Researcher: The target is the abasic site processing protein from the Burkholderia cepacia complex. The site mixes greasy side chains with charged ones and exposed backbone, so a binder must cover the first without stranding the others away from water.

The target sequence is: MAAGFGFWPRALQKANIEKAKEQGRKPPITRSTMNVRDDNLGKSPLYGPAWRAGRRCLIPADWIYEPCYETGKNVWHRIGLTDWRTMCVAGIWRTLTSPDGTEHHTMLMITANGEGHPIFSRMHKPEDEKRAVVILHPEDYEEWLTTSNIEAARAMLQLYLADEMYAEAK

The starting minibinder, 70 residues long, is: MKLPKDFEKKSLEEQLEILLKIAKSAKKYPNDNFFATAEIVEELLSELSEKHIIYVIKYLYILYKKYESQ

Predicted complex (target, then binder):
């Protein structure tokens, strides 16, 4: 099974890799992803301006990682589409400026309510709120990237059918 | 800048290179989705596989078309 492409905040990803190298360990495969809730997009002081400006993106990935505590301990699961074909997670982007004045762009994954979803509702601890990343269908990519109608874009934030997805313990 | 007329006949690597170069010329609009996406893609190039390149080209092409129409 081939290693997939995923998106993490660059700083967190680097720290995890460097820590493993310092300890002589294989870098962890787990990825922490920055995300933003669909019900907070317009209200967020940090992300609202990007959302209102139409700064939407697609985040290509073969899978994402979520923790799963069904056994009483964390067992990481990778989640994706059947046959692990490439999928695109709906996101927003924004420009960040470092203290030294350097600008860079970042992407965040948009999450929606995952409580009724057969896969995402299994993730995290039983008592935790269940959130799901929004995986878009290819026929929606162009409108997601280009529409000026932010309510039409918000309406695209629907969960992918679990029947077309896999979750695999790692 | 515009895509060459034979763009669709070029290899995937050439198509990506062309789109990234055109996106850099959109820098006069630094918050434009096309320019921003191209910069993000360049940061992620070492993590892309052959199967991902096709998706990235599709996304950049969609954004190019919107940029060109502005």
């Amino acid at each position: 099974m081939a290693a997939g492409f995923g998106f993490w905040p660059r700083a967190l990803q680097k720290a995890n890799i460097e820590k493993a190298k310092e300890q002589g360990r294989k870098p962890p495969i787990t990825r922490s992803t920055m995300n933003v809730r669909d019900d907070n997009l317009g209200k967020s002081p940090l992300y609202g301006p990007a959302w209102r400006a139409g700064r939407r993106c697609l985040i290509p990935a073969d899978w994402i990682y979520e923790p799963c505590y069904e056994t009483g301990k964390n067992v990481w699961h990778r989640i994706g589409l059947t046959d692990w074909r490439t999928m695109c997670v709906a996101g927003i982007w924004r420009t960040l400026t470092s203290p030294d004045g350097t600008e860079h762009h970042t992407m965040l994954m948009i999450t929606a309510n995952g409580e009724g979803h057969p896969i995402f509702s299994r993730m995290h601890k039983p008592e935790d709120e269940k959130r799901a990343v929004v995986i878009l269908h290819p026929e929606d990519y162009e409108e997601w990237l280009t529409t000026s109608n932010i309510e039409a874009a918000r309406a695209m934030l629907q969960l992918y059918l679990a029947d077309e997805m896999y979750a695999e313990a790692k | 800048m515009k895509l060459p007329k034979d763009f669709e006949k070029k290899s995937l690597e050439e198509q990506l290179e062309i789109l990234l170069k055109i996106a850099k010329s959109a820098k006069k609009y630094p918050n434009d989705n096309f320019f921003a996406t191209a910069e993000i893609v360049e940061e992620l190039l070492s993590e892309l596989s052959e199967k991902h390149i096709i998706y990235v080209i599709k996304y950049l092409y969609i954004l190019y078309k919107k940029y060109e129409s502005q």

Modeller: All structures and binding outcomes here are computed predictions, not measurements. Each design makes replacements in the binder and is compared with the parent sequence, meaning the best design so far.

Researcher: Binder Asn31, in a loop, just grazes target Arg55. What does Asn31→Glu do?

Modeller: Computed binding goes down, and the binder has no reliable placement. An acid near an arginine sounds attractive, and that faint original contact doesn't explain the loss.

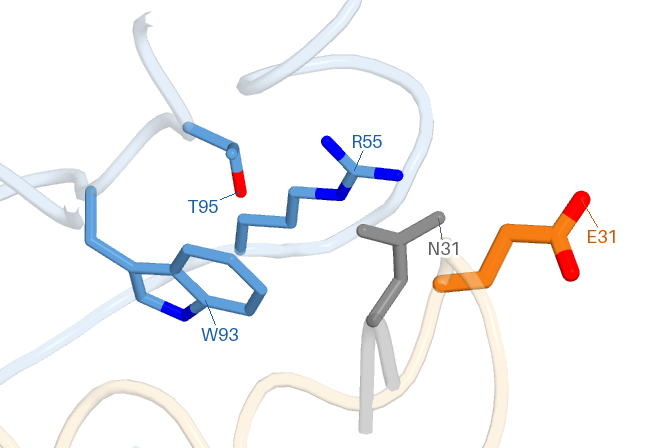
Asn31→Glu overlaid on the parent pose near target Arg55, Trp93 and Thr95, with the old side chain gray, the new one orange and target residues blue. These views use one predicted model apiece and draw its polar contacts as dashes; the description keeps to bonds found in a majority of the models.

Researcher: What about Ile40→Trp, His52→Met, Ile62→Thr and Lys66→Glu together? Ile40 touches target His105 and Met107, His52 meets target Phe5, Asp62 and Thr86, Ile62 meets target Glu142 and Leu145, and Lys66 hydrogen-bonds to the backbone of target Thr146.

Modeller: This design scores far below the parent sequence, and its contacts are uncertain. Tryptophan may crowd the interface while threonine gives up nonpolar surface, but no single replacement can be blamed.

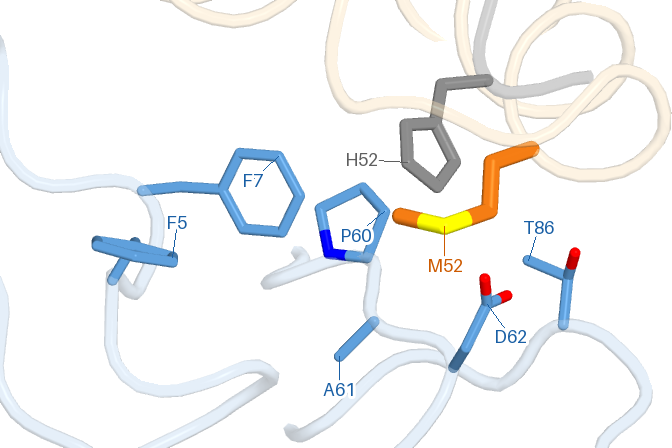
His52→Met near target Phe5, Pro60, Asp62 and Thr86.

Researcher: Take Asn31→Asp, Asn33→Val, Glu47→Met and Tyr55→Asp. Asn33 hydrogen-bonds to the target's Trp93 and Gly54 backbone, Glu47 rests on target Phe5, and Tyr55 lies against target Thr86 and Tyr141.

Modeller: The modelled interface deteriorates badly, leaving no convincing arrangement. Valine's side chain cannot hydrogen-bond, and aspartate puts a charge where a ring was. Either could contribute.

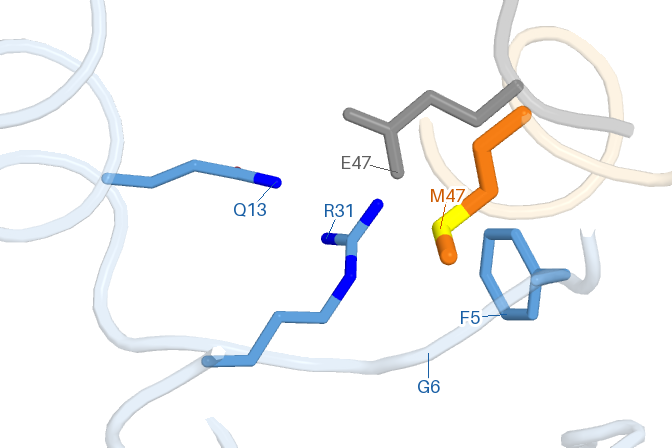
Glu47→Met overlaid on the parent pose near target Phe5, Gly6, Gln13 and Arg31.

Researcher: And Asn31→Leu, Ala36→Ser, Lys51→Gly and Tyr55→Ser? Ala36 sits against target Trp93, and Lys51 forms a salt bridge with target Asp62.

Modeller: Computed binding drops steeply, with no dependable pose. The combination removes a charge and an aromatic ring, and glycine may also loosen the binder's third helix.

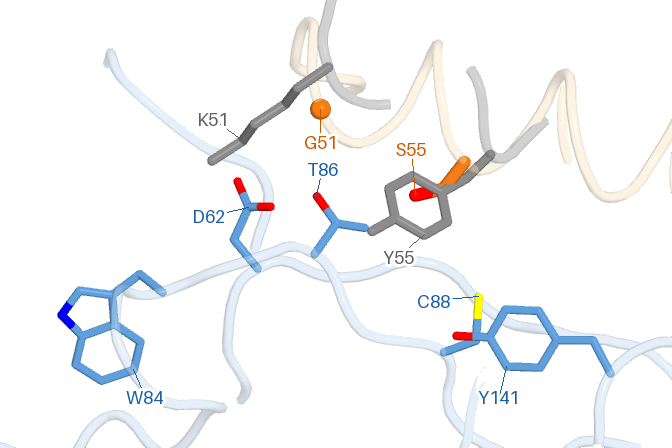
Tyr55→Ser and Lys51→Gly near target Asp62, Trp84, Thr86 and Tyr141.

Researcher: How about Asn31→Lys, Phe35→Tyr and Glu47→Tyr? Phe35 has no consistent partner, while Glu47 has target Phe5.

Modeller: That scores far below the parent sequence and cannot be placed with confidence. A ring at position 47 might be too bulky, though the replacement at 31 is also a suspect.

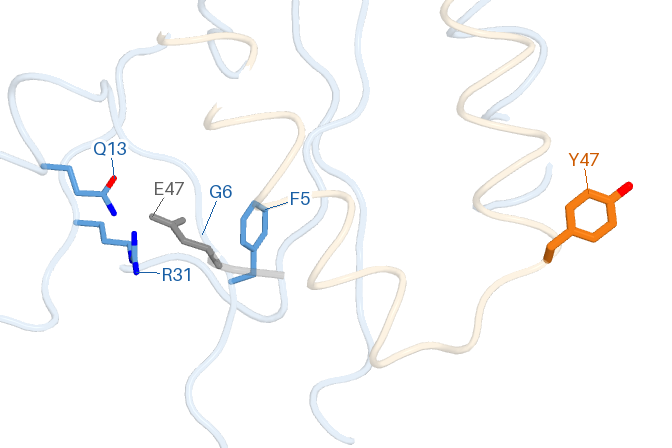
Glu47→Tyr overlaid on the parent pose near target Phe5, Gly6, Gln13 and Arg31.

Researcher: Consider Glu17→Gln, Leu20→Ile, His52→Ser and Tyr59→Phe. The first two positions make no lasting target contact. His52 hydrogen-bonds to target Asp62, and Tyr59, in the third helix, covers target Leu58, Pro60 and Leu145.

Modeller: The modelled interface improves greatly, and all four enter the parent sequence. Phe59 keeps those partners and adds target Cys88 and Tyr141, while Ser52 only brushes target Pro60 and Thr86. Shedding a hydroxyl probably suits this nonpolar patch, but this design alone cannot assign credit.

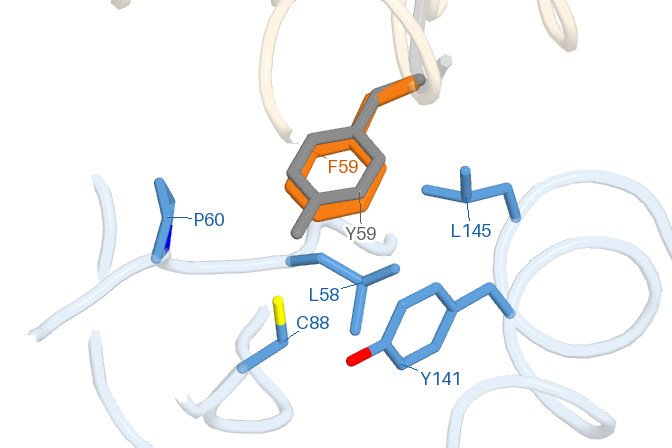
Tyr59→Phe among target Leu58, Pro60, Cys88, Tyr141 and Leu145.

Researcher: Glu39, in the binder's second helix, hydrogen-bonds to target His105. What happens with Glu39→Asp?

Modeller: Computed binding is about level, so Glu39 stays. The shorter acid still bonds to target His105 and nestles against it, suggesting either length serves. Elsewhere, binder Asn33 loses a bond to the backbone of target Leu145.

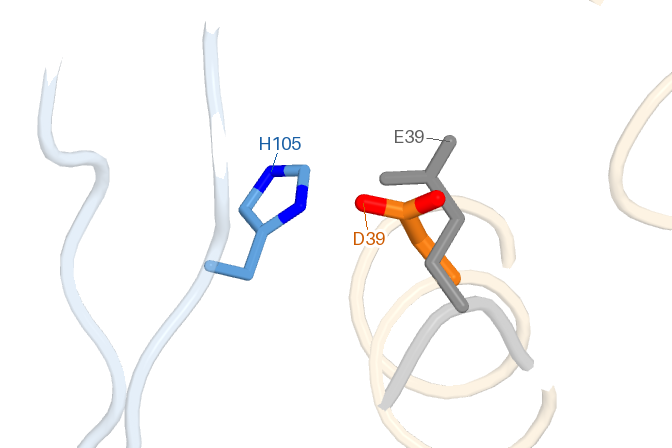
Glu39→Asp beside target His105.

Researcher: And Ile54→Lys, at a third-helix position with no regular target contact?

Modeller: It scores above the parent sequence and is carried forward. Lys54 has no regular partner either, so contacts don't explain the gain. Lysine may simply suit a position facing water.

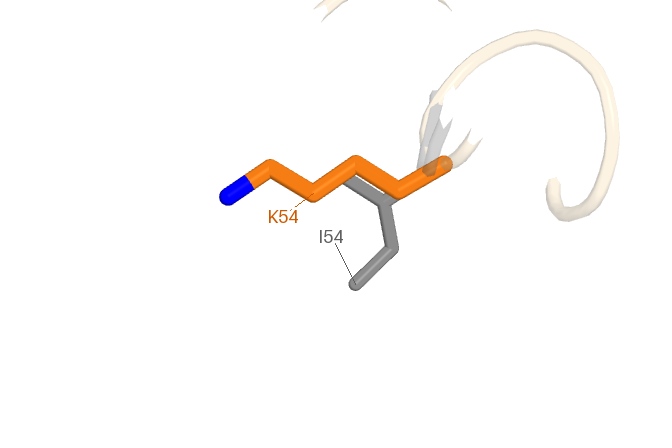
Ile54→Lys, with no target residue near enough to draw.

Researcher: Tyr67, further along that helix, also lacks a stable target partner. What of Tyr67→Trp?

Modeller: The modelled interface is essentially unchanged, and Tyr67 remains. The larger ring finds no partner, which may be why it matters little.

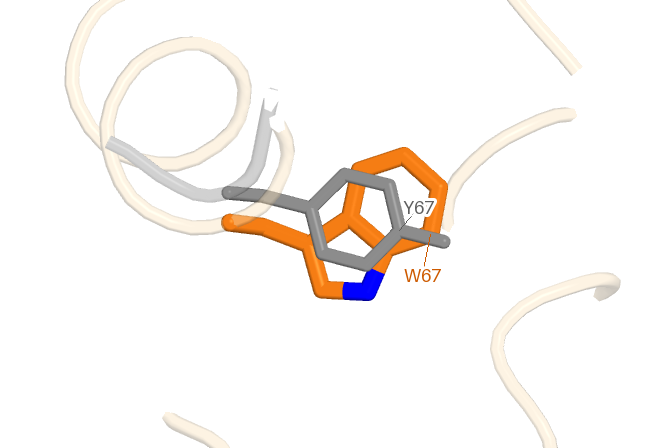
Tyr67→Trp, with no target residue near enough to draw.

Researcher: Now Asn33→Gln, Ile40→Arg, Leu44→Asn and Lys66→Arg. Asn33 bonds to the target's Trp93 and its backbone at Gly54 and Leu145. Ile40 touches target Trp93, His105 and Met107, Leu44 touches target Arg31, and Lys66 holds target Thr146.

Modeller: Computed binding goes down sharply, and no clear pose emerges. Making two nonpolar contacts polar is plausibly costly, and glutamine may overshoot asparagine's partners, but the effects can't be separated.

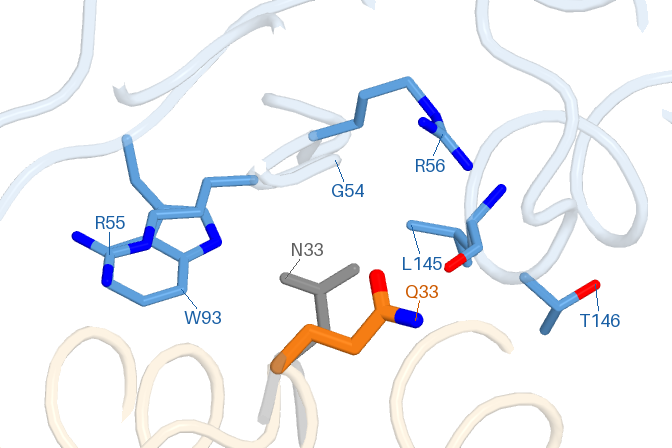
Asn33→Gln overlaid on the parent pose near target Gly54, Arg56, Trp93 and Leu145.

Researcher: What does Phe59→Tyr do alone? Phe59 contacts target Leu58, Pro60, Cys88, Tyr141 and Leu145.

Modeller: The design scores far below the parent sequence. Tyr59 loses target Pro60 and Leu145, and some packing elsewhere goes, although binder Ser52 gains hydrogen bonds to target Asp62 and Thr86. This isolates the value of Phe59, which stays. The likely penalty is burying a hydroxyl among nonpolar groups.

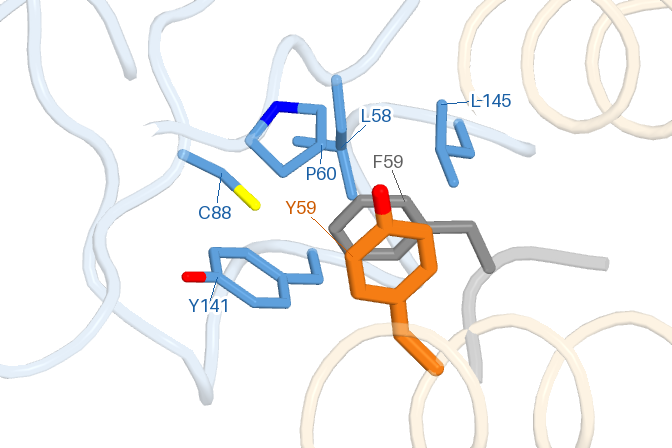
Phe59→Tyr among target Leu58, Pro60, Cys88, Tyr141 and Leu145.

Researcher: Binder Lys66 leans on target Thr146 and bonds to its backbone. How does Lys66→Leu fare?

Modeller: Computed binding holds about steady, so Lys66 is retained. Leucine keeps the packing without the bond, and binder Tyr55 picks up target Pro60. That hydrogen bond seems dispensable.

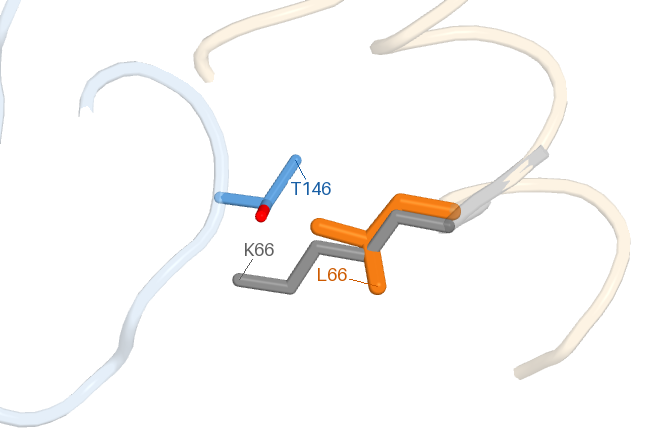
Lys66→Leu beside target Thr146.

Researcher: What about Asp32→Asn, Leu48→Phe and Glu68→Leu? In the binder's loops, Asp32 skims target Trp93 and Leu48 touches target Phe5. Glu68 has no persistent contact.

Modeller: Computed binding goes up, making this the parent sequence. Asn32 settles against target Trp93, and Phe48 spans target Phe5 and Pro60. The pose shifts: binder Asn33 gains target Arg55 and Arg56, binder Ile40 leaves target Trp93 and His105, and binder Ser52 leaves target Pro60. Fuller loop packing may be responsible, though no replacement is isolated.

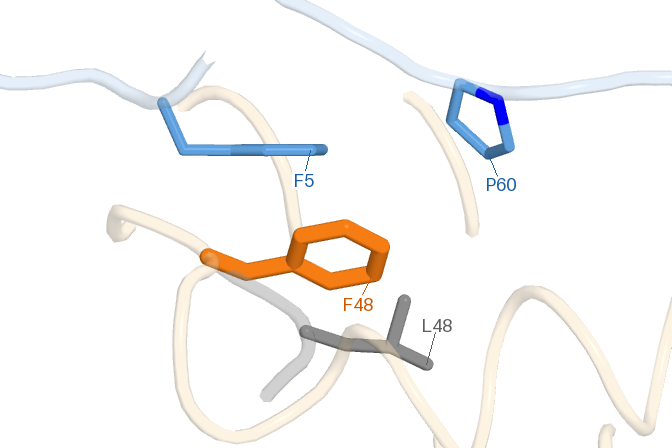
Leu48→Phe beside target Phe5 and Pro60.

Researcher: Take Asn33→Thr, Ser49→Ala, Ser52→Asn and Phe59→Met. Asn33 bonds to the target's Trp93 and its backbone at Gly54, Arg56 and Leu145. Ser49 grazes target Ala3 and Asp62, Ser52 bonds to target Asp62 and Thr86, and Phe59 covers target Leu58, Cys88 and Tyr141.

Modeller: The modelled interface deteriorates severely, with no trustworthy placement. Threonine probably cannot reproduce the asparagine network, and methionine lacks a flat ring, but their shares are unknown.

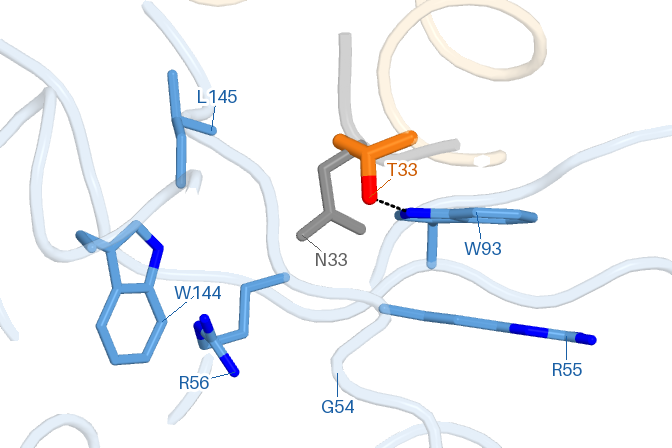
Asn33→Thr near target Gly54, Arg56, Trp93 and Leu145.

Researcher: And Phe48→Tyr, where the ring lies on target Phe5 and Pro60?

Modeller: It scores below the parent sequence, so Phe48 stays. Tyr48 keeps both contacts and even hydrogen-bonds to the backbone of target Pro60. However, binder Ile40 loses target Ile59, and binder Phe59 trades target Cys88 for Leu145. The new bond may not repay the disturbed packing and the hydroxyl's removal from water.

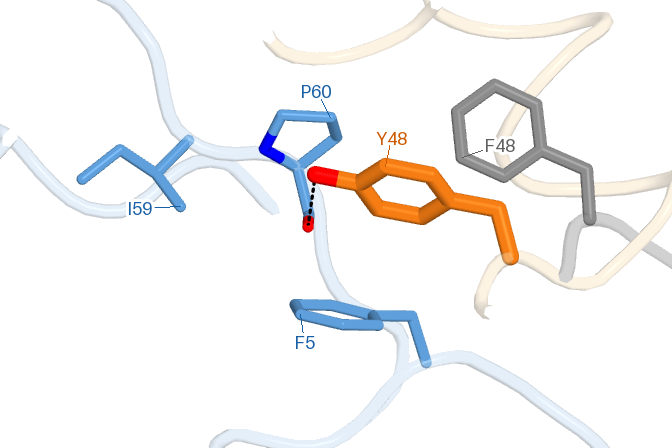
Phe48→Tyr near target Phe5, Ile59 and Pro60.

Researcher: Ser46, in the binder's second helix, lightly contacts target Lys26. What does Ser46→Asp give?

Modeller: Computed binding goes down, and Ser46 stays. Asp46 finds no steady partner, despite the nearby lysine. The pose shifts, gaining contacts with target Arg55, Asp62 and His105, but binder Asn32 leaves target Trp93 and binder Asn33 loses target Arg55 and its bond to the target's Arg56 backbone. Those losses may outweigh the gains.

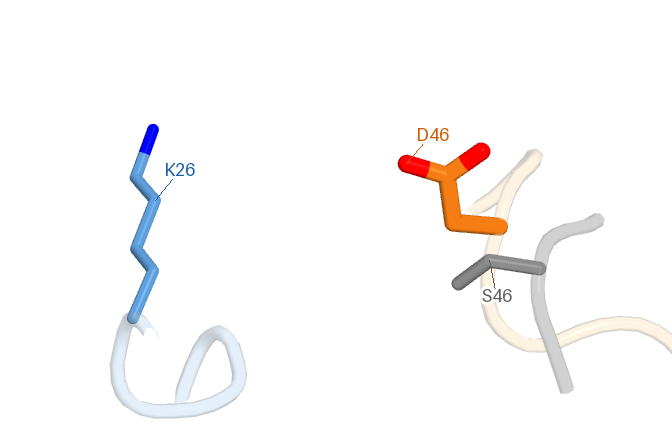
Ser46→Asp near target Lys26.

Researcher: Which design is best overall?

Modeller: The one carrying Glu17→Gln, Leu20→Ile, Asp32→Asn, Leu48→Phe, His52→Ser, Ile54→Lys, Tyr59→Phe and Glu68→Leu. Its computed binding is far above the start's, and its interface is confidently predicted.

Its sequence is: MKLPKDFEKKSLEEQLQILIKIAKSAKKYPNNNFFATAEIVEELLSEFSEKSIKYVIKFLYILYKKYLSQ

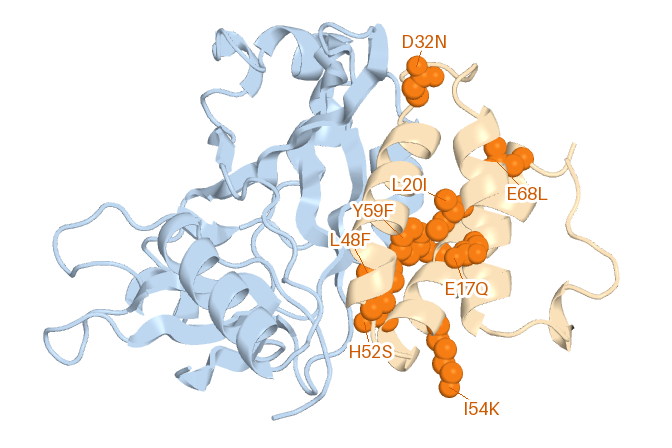
The final complex, with the target pale blue, the binder pale orange and side chains that differ from the start as orange spheres.

Researcher: So what does this target want from a binder?

Modeller: The predictions favor phenylalanine over tyrosine at two binder positions: 59, against target Leu58, Cys88 and Tyr141, and 48, against target Phe5 and Pro60. They accept either acid at binder position 39, beside target His105, tolerate leucine at 66, and prefer lysine to isoleucine at 54, outside the contacts.

They also appear to favor the binder's Asn33 for hydrogen bonds to the target's backbone and Trp93, its small, polar Ser52 beside target Asp62 and Thr86, and its Ile40, Leu44 and Tyr55 for packing. That evidence is weaker, because those positions change only in groups.

The predictions argue against hydroxyls on the two phenylalanine rings, against glutamate at binder position 31 or aspartate at 46 despite nearby positive charges, and against combinations that turn nonpolar contacts polar.